The binder covered a mostly helical surface of a HigA family addiction module antidote protein from Chitinophagaceae, where a charged helix bearing a tyrosine lay beside a patch of phenylalanine, leucine and methionine.

Target sequence: MKTANDITPTHIFHPGVVLGEEIEYRKLTRRSVAKDMGISATVLSEIISGRRNITTATAIKIESALGINALFFLNMQVRYEYYKAKEQMKKTAA

Starting antibody Fv: VH: QVQLVQSEAEVKKPGSSVKVSCKASGGTFSKYAISWVRQAPGQGLEWMGGIIILYDFVNYAQKFQGRVTITADKSTSTAYMELSSLRSEDTAVYYCARSRREGISGDPIELAYWGQGTLVTVSS VL: DIQMTQSPSSLSASVGDRVTITCRASQSVKHLLNWYQQKPGKAPKLLIYAASTLQSGVPSRFSGSGSGTDFTLTISSLQPEDFATYYCQQGFSTPLTFGQGTKVEIK

Structure prediction before any mutation:
Amino acid sequence: MKTANDITPTHIFHPGVVLGEEIEYRKLTRRSVAKDMGISATVLSEIISGRRNITTATAIKIESALGINALFFLNMQVRYEYYKAKEQMKKTAA
Amino acid sequence: QVQLVQSEAEVKKPGSSVKVSCKASGGTFSKYAISWVRQAPGQGLEWMGGIIILYDFVNYAQKFQGRVTITADKSTSTAYMELSSLRSEDTAVYYCARSRREGISGDPIELAYWGQGTLVTVSS
Amino acid sequence: DIQMTQSPSSLSASVGDRVTITCRASQSVKHLLNWYQQKPGKAPKLLIYAASTLQSGVPSRFSGSGSGTDFTLTISSLQPEDFATYYCQQGFSTPLTFGQGTKVEIK
């Protein structure tokens, strides 16, 4: 796991957590955001909970609904998947 | 308390570059999003870009894309804005500004804390 | 880019007057509209965020209203320290954009 000198300086959040916090900060409802994104409220809830990944198409829908650069969420998704996969490889290598 | 302290005024020649610093205190620097806003003499406010420090994610206004570089140094709690290929119309006061809250989310949507401004004068 | 248009560009008013400044966005910014006050030689000061929420330390004579594309800043009883330039700014999408400003002068 972590060594004595190993510092994990960042929280590796699923980008859905960040999306959920952004919606709340903007004082919007999940229902209204899902409508503006053209997706069901269920799909949005799955994204926010981390059960569904943010695809390029989804990131563009978020940009359309919230005005947030799609690359922000895409970069977070890639980082999340990378570190999650690295964690799995460490476990299977043991 | 939040404070943003900027570097001193500068006089520059056309074609050169300027790098303005913005040292932050109060709160956790890595959780900030910092924007840069300029104001030419007698003119309004113009957003140039911003950095989400936690993710090292920079968003530039297209007008400045290719001429502006925004960075942050976590070890000194200082953000920087560098503008290259200066012209006389770049004469302005340059502000750094931060949103109301520290957070892990995207761009600041309101600018609650402002530096004192740095006058950059471009003249031959 | 979302264009922000303020009206009027300037106005003259007396202490005690009710002052109204409007701001129109070229497309919906939902409630993500902020108001700033700027005095000569000073950085802008946030007054109102999210269309109607007063920033901490701002006097209650300032209020904001509106959503979507049309927004209003109201000063219910103008004080001597309120003579300044006021800016609206949308926080919906990058690039963040400001109105051109409204200068409030002593009549």
């Amino acid at each position: 796991m972590k060594t004595a000198n190993d510092i994990t300086p960042t929280h590796i959040f699923h980008p859905g957590v960040v999306l959920g916090e952004e919606i709340e900060y903007r004082k919007l409802t999940r229902r209204s955001v899902a409508k503006d994104m053209g997706i069901s409220a269920t799909v949005l809830s799955e994204i926010i909970s981390g059960r569904r990944n943010i695809t390029t198409a989804t990131a563009i829908k978020i940009e359309s609904a919230l005005g947030i650069n799609a690359l922000f969420f895409l970069n977070m998704q890639v980082r999340y998947e990378y570190y999650k996969a690295k964690e799995q490889m460490k476990k299977t290598a043991a | 308390q939040v404070q943003l302290v900027q570097s001193e005024a500068e006089v520059k020649k056309p074609g050169s570059s300027v790098k303005v610093s913005c040292k932050a205190s109060g709160g956790t620097f890595s959780k900030y999003a910092i924007s840069w806003v300029r104001q030419a003499p007698g003119q309004g406010l113009e957003w140039m870009g911003g950095i989400i420090i936690l993710y090292d994610f920079v968003n530039y206004a297209q007008k400045f894309q290719g001429r502006v570089t925004i960075t942050a140094d976590k070890s000194t709690s200082t953000a920087y804005m560098e503008l290259s290929s200066l012209r006389s119309e770049d004469t302005a006061v340059y502000y750094c500004a931060r949103s109301r809250r520290e957070g892990i989310s995207g761009d600041p949507i309101e600018l609650a804390y402002w530096g004192q401004g740095t006058l950059v004068t471009v003249s031959s | 880019d979302i264009q922000m248009t303020q009206s009027p560009s300037s106005l003259s008013a007396s202490v005690g007057d009710r002052v109204t400044i409007t701001c129109r966005a070229s497309q919906s910014v939902k409630h993500l509209l902020n108001w700033y006050q700027q005095k000569p030689g000073k950085a802008p000061k946030l007054l109102i965020y999210a269309a109607s929420t007063l920033q901490s330390g701002v006097p209650s004579r300032f209020s904001g209203s509106g959503s979507g594309t049309d927004f209003t800043l109201t000063i219910s009883s103008l004080q001597p320290e309120d003579f300044a330039t006021y800016y609206c700014q949308q926080g919906f999408s990058t690039p963040l954009t400001f109105g051109q400003g409204t200068k409030v002068e002593i009549k």

All structures and outcomes were computed predictions, not measurements. Binder residues carry H: or L: for the heavy or light chain, target residues have no prefix, and numbering is sequential along each chain. Each variant was built from and compared with the template, the best design at that point.

H:R100->S shortened a CDR-H3 arginine that only grazed Y25. The variant ranked about level with the template and was not kept. Serine made no stable contact, suggesting that the arginine contributed little here.

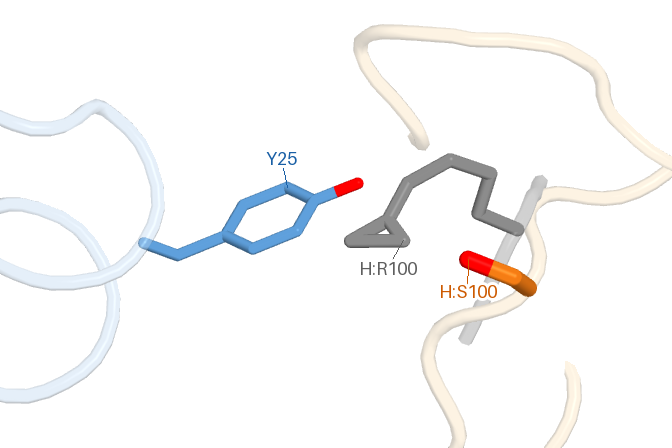
H:R100->S is shown near Y25, with the old side chain gray, the new one orange and target residues blue, as in all close-ups. Each close-up shows one of several predicted models, with close polar atoms joined by dashes; the text goes by what most predictions agree on, which may be fewer bonds.

L:F92->P replaced a CDR-L3 ring that rested on A65 and L66 while its backbone hydrogen-bonded to R26. The mutation was predicted to be tolerated, and the template stayed. Proline and L:H31 both packed against R26, perhaps offsetting the loss of the old contacts and of L:S93 packing on G67.

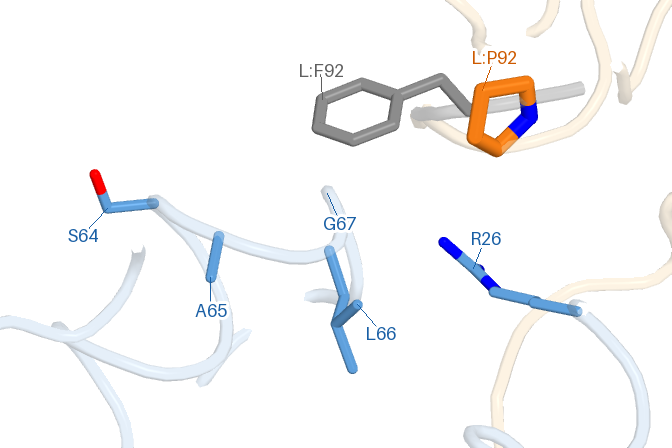
L:F92->P is shown with R26, A65, L66 and G67.

H:F57->R put a charge in CDR-H2, where phenylalanine lay against N69, L71 and F72. The modelled interface deteriorated. Arginine retained only F72, and the hydrogen bonds from H:N59 to N69 and H:S105 to E22 disappeared, although L:Y49 reached K27. A charged chain probably suited this largely nonpolar patch poorly.

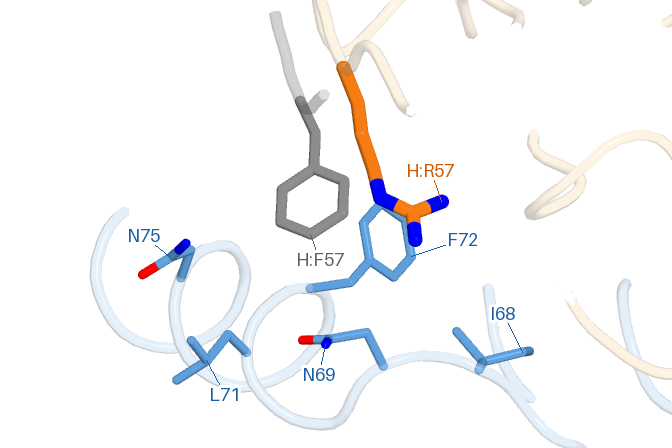
H:F57->R is shown with N69, L71 and F72.

H:I109->Y enlarged a CDR-H3 residue that sat against Y25 and R26. The predicted effect was neutral, so it was not adopted. Tyrosine merely brushed E22, R26 and I68, and L:K30 left L28. The contacts did not explain why looser packing cost nothing.

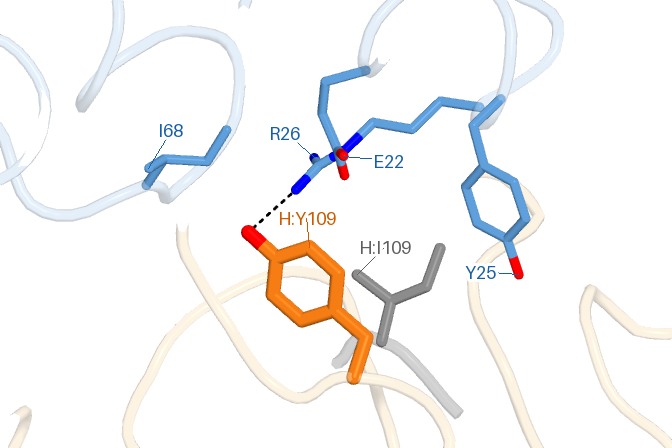
H:I109->Y is shown with E22, Y25, R26 and I68.

H:F57->M + H:N59->V + H:S105->R + H:E110->R changed the ring covering N69, L71 and F72, along with the hydrogen-bond partners of N69, E22 and Y25. This variant ranked far worse. It could not be placed reliably on the target, so its contacts were unknown and no single mutation could be blamed.

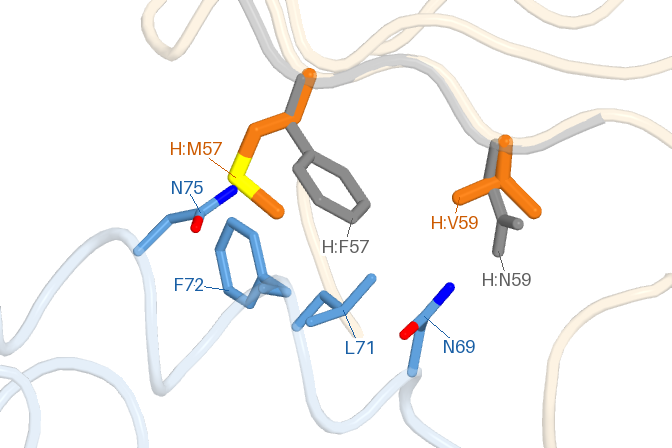
H:F57->M + H:N59->V is laid onto the template's pose near N69, L71, F72 and N75.

H:F57->W enlarged the ring over N69, L71 and F72. It was predicted to be tolerated, without displacing the template. Tryptophan covered L71, F72 and N75, while the H:N59 and H:S105 hydrogen bonds were lost. Arginine had lost the same bonds, so aromatic packing seemed the likelier difference between the two.

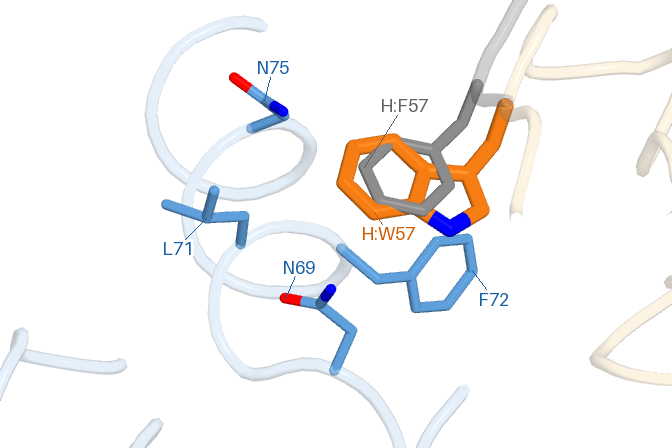
H:F57->W is shown with N69, L71, F72 and N75.

H:K31->N removed a CDR-H1 charge that had no stable contact with the target. The modelled interface improved, and this variant became the template. Asparagine made no lasting contact either. Elsewhere, H:Y55 gained packing on R79, while H:I104 left V18 and H:S105 left E22. An indirect effect on charge or loop shape was possible, but the contacts offered no clear explanation.

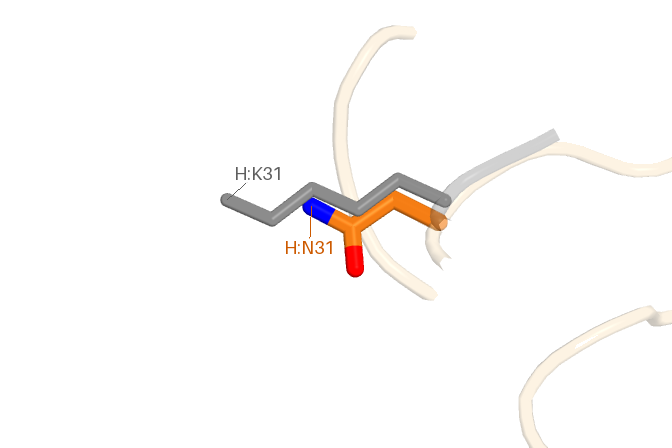
H:K31->N is shown with no target residue close enough to draw.

H:L54->G + H:F57->L + H:G106->Y + L:Y49->K altered a leucine skimming H11 and F13, the ring on N69, L71 and F72, a glycine whose backbone bonded to E22, and a framework tyrosine grazing K27. The predicted effect was strongly negative. No dependable binding geometry emerged. Losing the ring or crowding the glycine site could have contributed, though neither was tested alone.

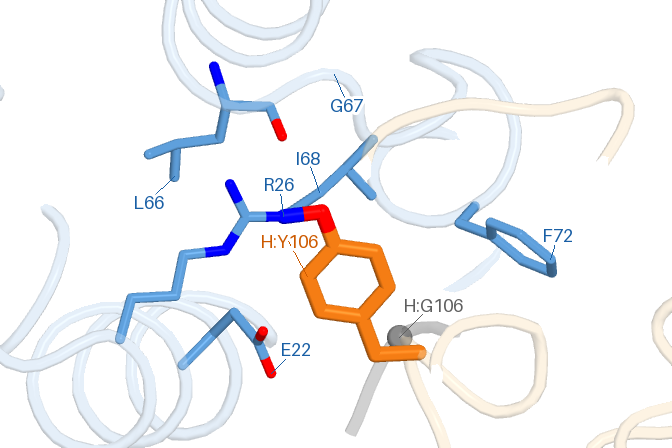
H:G106->Y is shown with E22, R26, I68 and F72.

L:F92->E put an acid in place of the ring, which in this template touched A65. The variant was predicted to bind much more weakly. Glutamate formed a salt bridge and a backbone hydrogen bond with R26, but L:K30 lost its salt bridge to D36, H:N59 its bond to N69 and H:E110 its packing on Y25. Since proline had been tolerated earlier, the added charge was a likelier cause than the missing ring.

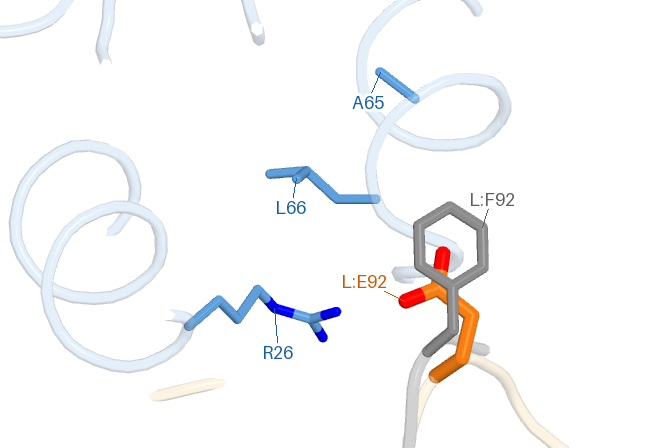
L:F92->E is shown with R26, A65 and L66.

H:L54->F + H:Y55->F + H:D107->L + H:I109->H changed two heavy-chain loops. The leucine had skimmed H11 and F13, and the tyrosine had covered F72, M76 and R79. The aspartate had hardly reached R26, while the isoleucine lay on Y25 and R26. The combination was predicted to be advantageous and became the template.

H:F54 now packed against F13, H:F55 kept F72 and M76, and H:L107 settled against E22, I68 and F72. H:H109 kept the old packing and hydrogen-bonded to E22, which lost its bond to the H:G106 backbone. New hydrogen bonds also joined H:R100 to Y25 and the backbones of L:T94 and G67. Fuller coverage of nonpolar surface, with a polar partner for E22, plausibly explained the gain, but credit belonged to the set.

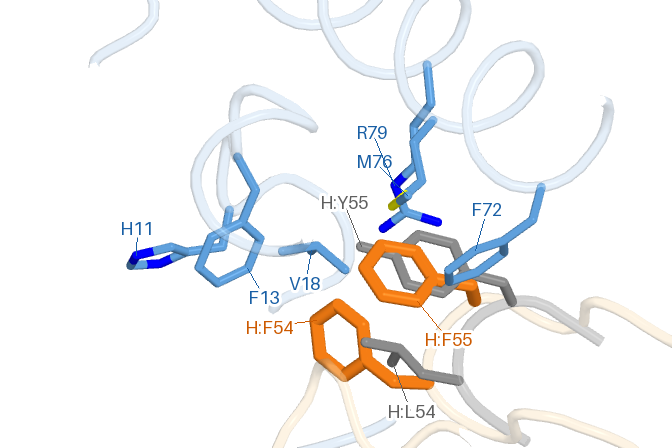
H:L54->F + H:Y55->F is shown with F13, F72, M76 and R79.

H:I104->P changed a CDR-H3 residue resting on F13. The variant ranked worse. Proline still touched F13 and H:H109 gained packing on E22, but the L:T94 bond to G67 and the H:E110 packing on Y25 were lost. A stiffer loop may have shifted how the binder sat.

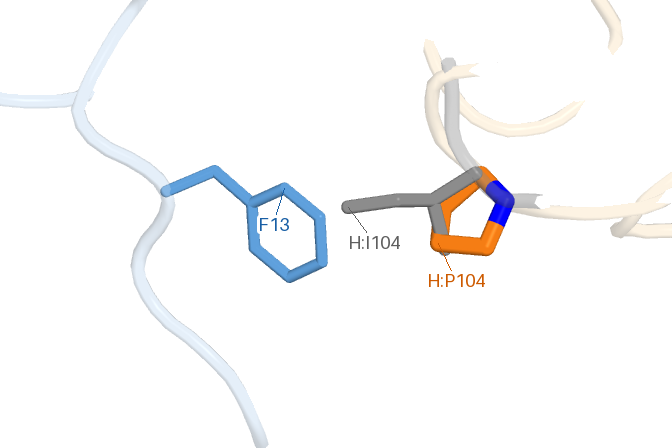
H:I104->P is shown beside F13.

H:I52->V + H:F57->S + H:E110->D + L:L32->Q altered an isoleucine on F72, the ring on N69, L71 and F72, a glutamate bonded to and packed against Y25, and a leucine on R26. The modelled interface deteriorated sharply. Valine and glutamine kept their partners, but serine held only F72 and aspartate only the hydrogen bond. The L:T94 bond to G67 also went, despite added CDR-H3 packing on E21 and E22. Together, the shorter side chains probably covered too little surface.

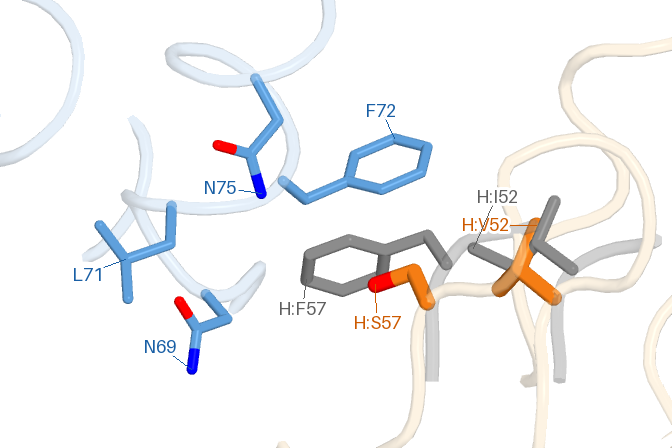
H:I52->V + H:F57->S is shown with N69, L71, F72 and N75.

H:S99->T added a methyl group to a CDR-H3 residue with no persistent target contact. The ranking was essentially unchanged, and the template was retained. Threonine also stayed off the target, which probably explained the tolerance, even though H:E110 lost its packing on Y25.

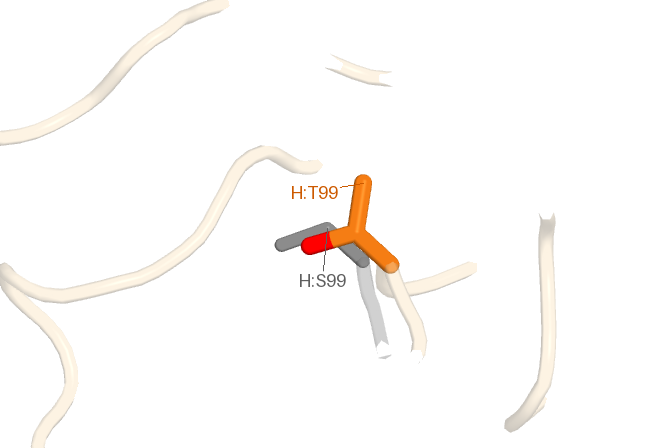
H:S99->T is shown with no target residue within drawing range.

H:I52->P + H:S99->T + H:I104->P + L:T53->S replaced the isoleucines on F72 and F13, plus two residues without stable contacts. The set was predicted to be damaging. H:P52 lost F72, H:P104 kept F13, the other two stayed clear, and H:E110 no longer packed on Y25. Proline at H:104 had been unfavorable alone and may have accounted for much of this result.

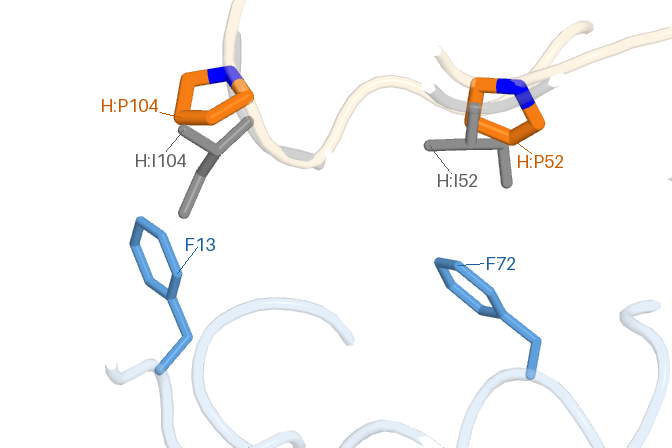
H:I52->P + H:I104->P is shown with F13 and F72.

H:R100->I + H:I104->F + L:H31->Y + L:T94->L changed an arginine bonded to Y25, the isoleucine on F13, a histidine with no regular partner, and the threonine whose backbone paired with G67. Predicted binding was far weaker. H:F104 kept F13 and L:Y31 remained unengaged, but both hydrogen bonds vanished, as did the H:E110 packing on Y25. Loosening the hold on both Y25 and G67 was a plausible cause.

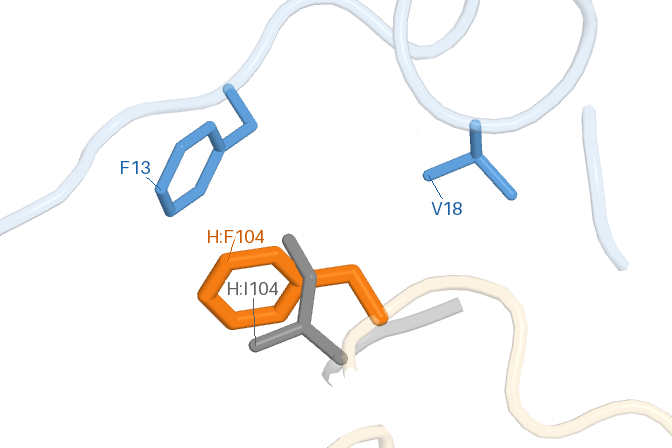
H:I104->F is shown with F13 and V18.

H:F54->L + H:N59->W + H:R101->Q + H:S105->T replaced the ring on F13, the asparagine bonded to N69, an arginine that lay on Y25 and salt-bridged E22, and a serine that touched V18 and bonded to E21. The variant ranked far worse. Leucine scarcely reached F13, while the others packed on N69, Y25 and V18 without their polar bonds, and H:E110 lost its Y25 packing. Simple contact apparently could not replace those interactions, although the mutations were not separated.

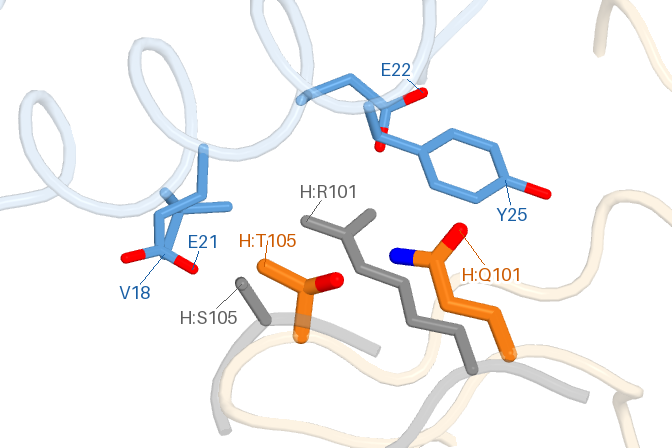
H:R101->Q + H:S105->T is shown with V18, E21, E22 and Y25.

H:F54->Y + H:F57->R + H:I104->L + L:T94->S changed both residues on F13, the ring on N69, L71 and F72, and the backbone partner of G67. The predicted effect was large and negative. F13 stayed covered, the H:L104 backbone bonded to E21, and H:H109 gained packing on E22. However, H:R57 retained only F72 and L:S94 just brushed G67. The links from H:R100 to Y25, H:R101 to E22 and L:F92 to R26 also broke. Arginine at H:57 probably contributed, given its earlier result alone.

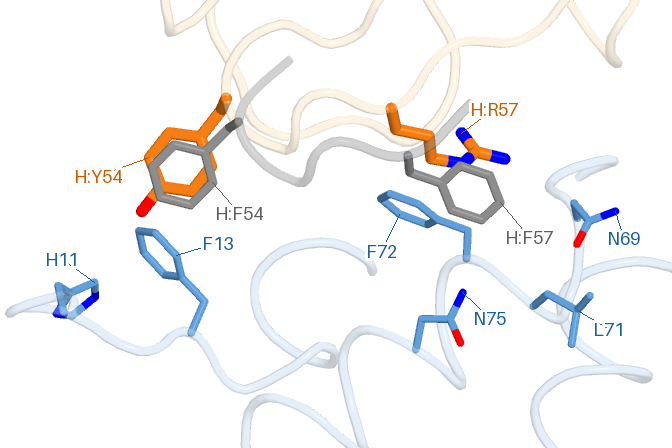
H:F54->Y + H:F57->R is shown with F13, N69, L71 and F72.

The best design overall carried H:K31->N + H:L54->F + H:Y55->F + H:D107->L + H:I109->H. It ranked far better than the start, and its interface was predicted with moderate confidence.

Final sequences: VH: QVQLVQSEAEVKKPGSSVKVSCKASGGTFSNYAISWVRQAPGQGLEWMGGIIIFFDFVNYAQKFQGRVTITADKSTSTAYMELSSLRSEDTAVYYCARSRREGISGLPHELAYWGQGTLVTVSS VL: DIQMTQSPSSLSASVGDRVTITCRASQSVKHLLNWYQQKPGKAPKLLIYAASTLQSGVPSRFSGSGSGTDFTLTISSLQPEDFATYYCQQGFSTPLTFGQGTKVEIK

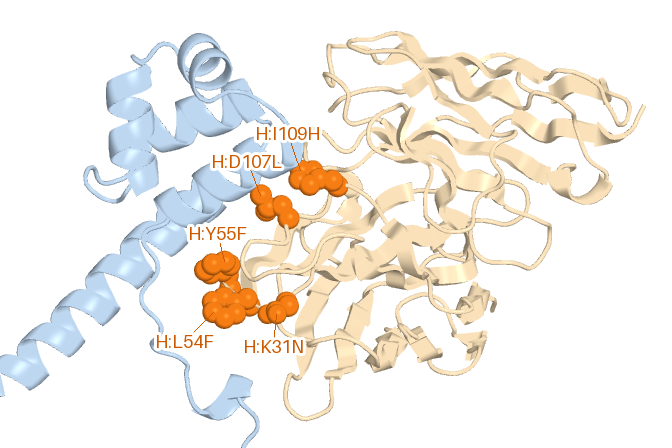
The whole final complex is shown with the target pale blue, the binder pale orange and the side chains that differ from the start as orange spheres.

The predictions favored a binder with broad nonpolar cover over F13, I68, L71, F72 and M76. This came from phenylalanines at H:54, H:55 and H:57, with tryptophan tolerated at H:57, and from aliphatic side chains at H:52, H:104 and H:107. Along the charged helix, they favored polar partners: H:S105 for E21, H:R101 and H:H109 for E22, and H:R100 and H:E110 for Y25. Further support came from H:N59 bonding to N69, L:K30 pairing with D36, L:L32 resting on R26, and CDR-L3 backbone bonds to R26 and G67. Away from direct contact, asparagine was preferred to lysine at H:31.

Many of these preferences rested on grouped mutations. The clearest things to avoid, each predicted to be damaging alone, were arginine at H:57, proline at H:104 and glutamate at L:92, despite its new salt bridge. The predictions also disfavored combinations that shrank the H:57 side chain or removed several polar bonds at once.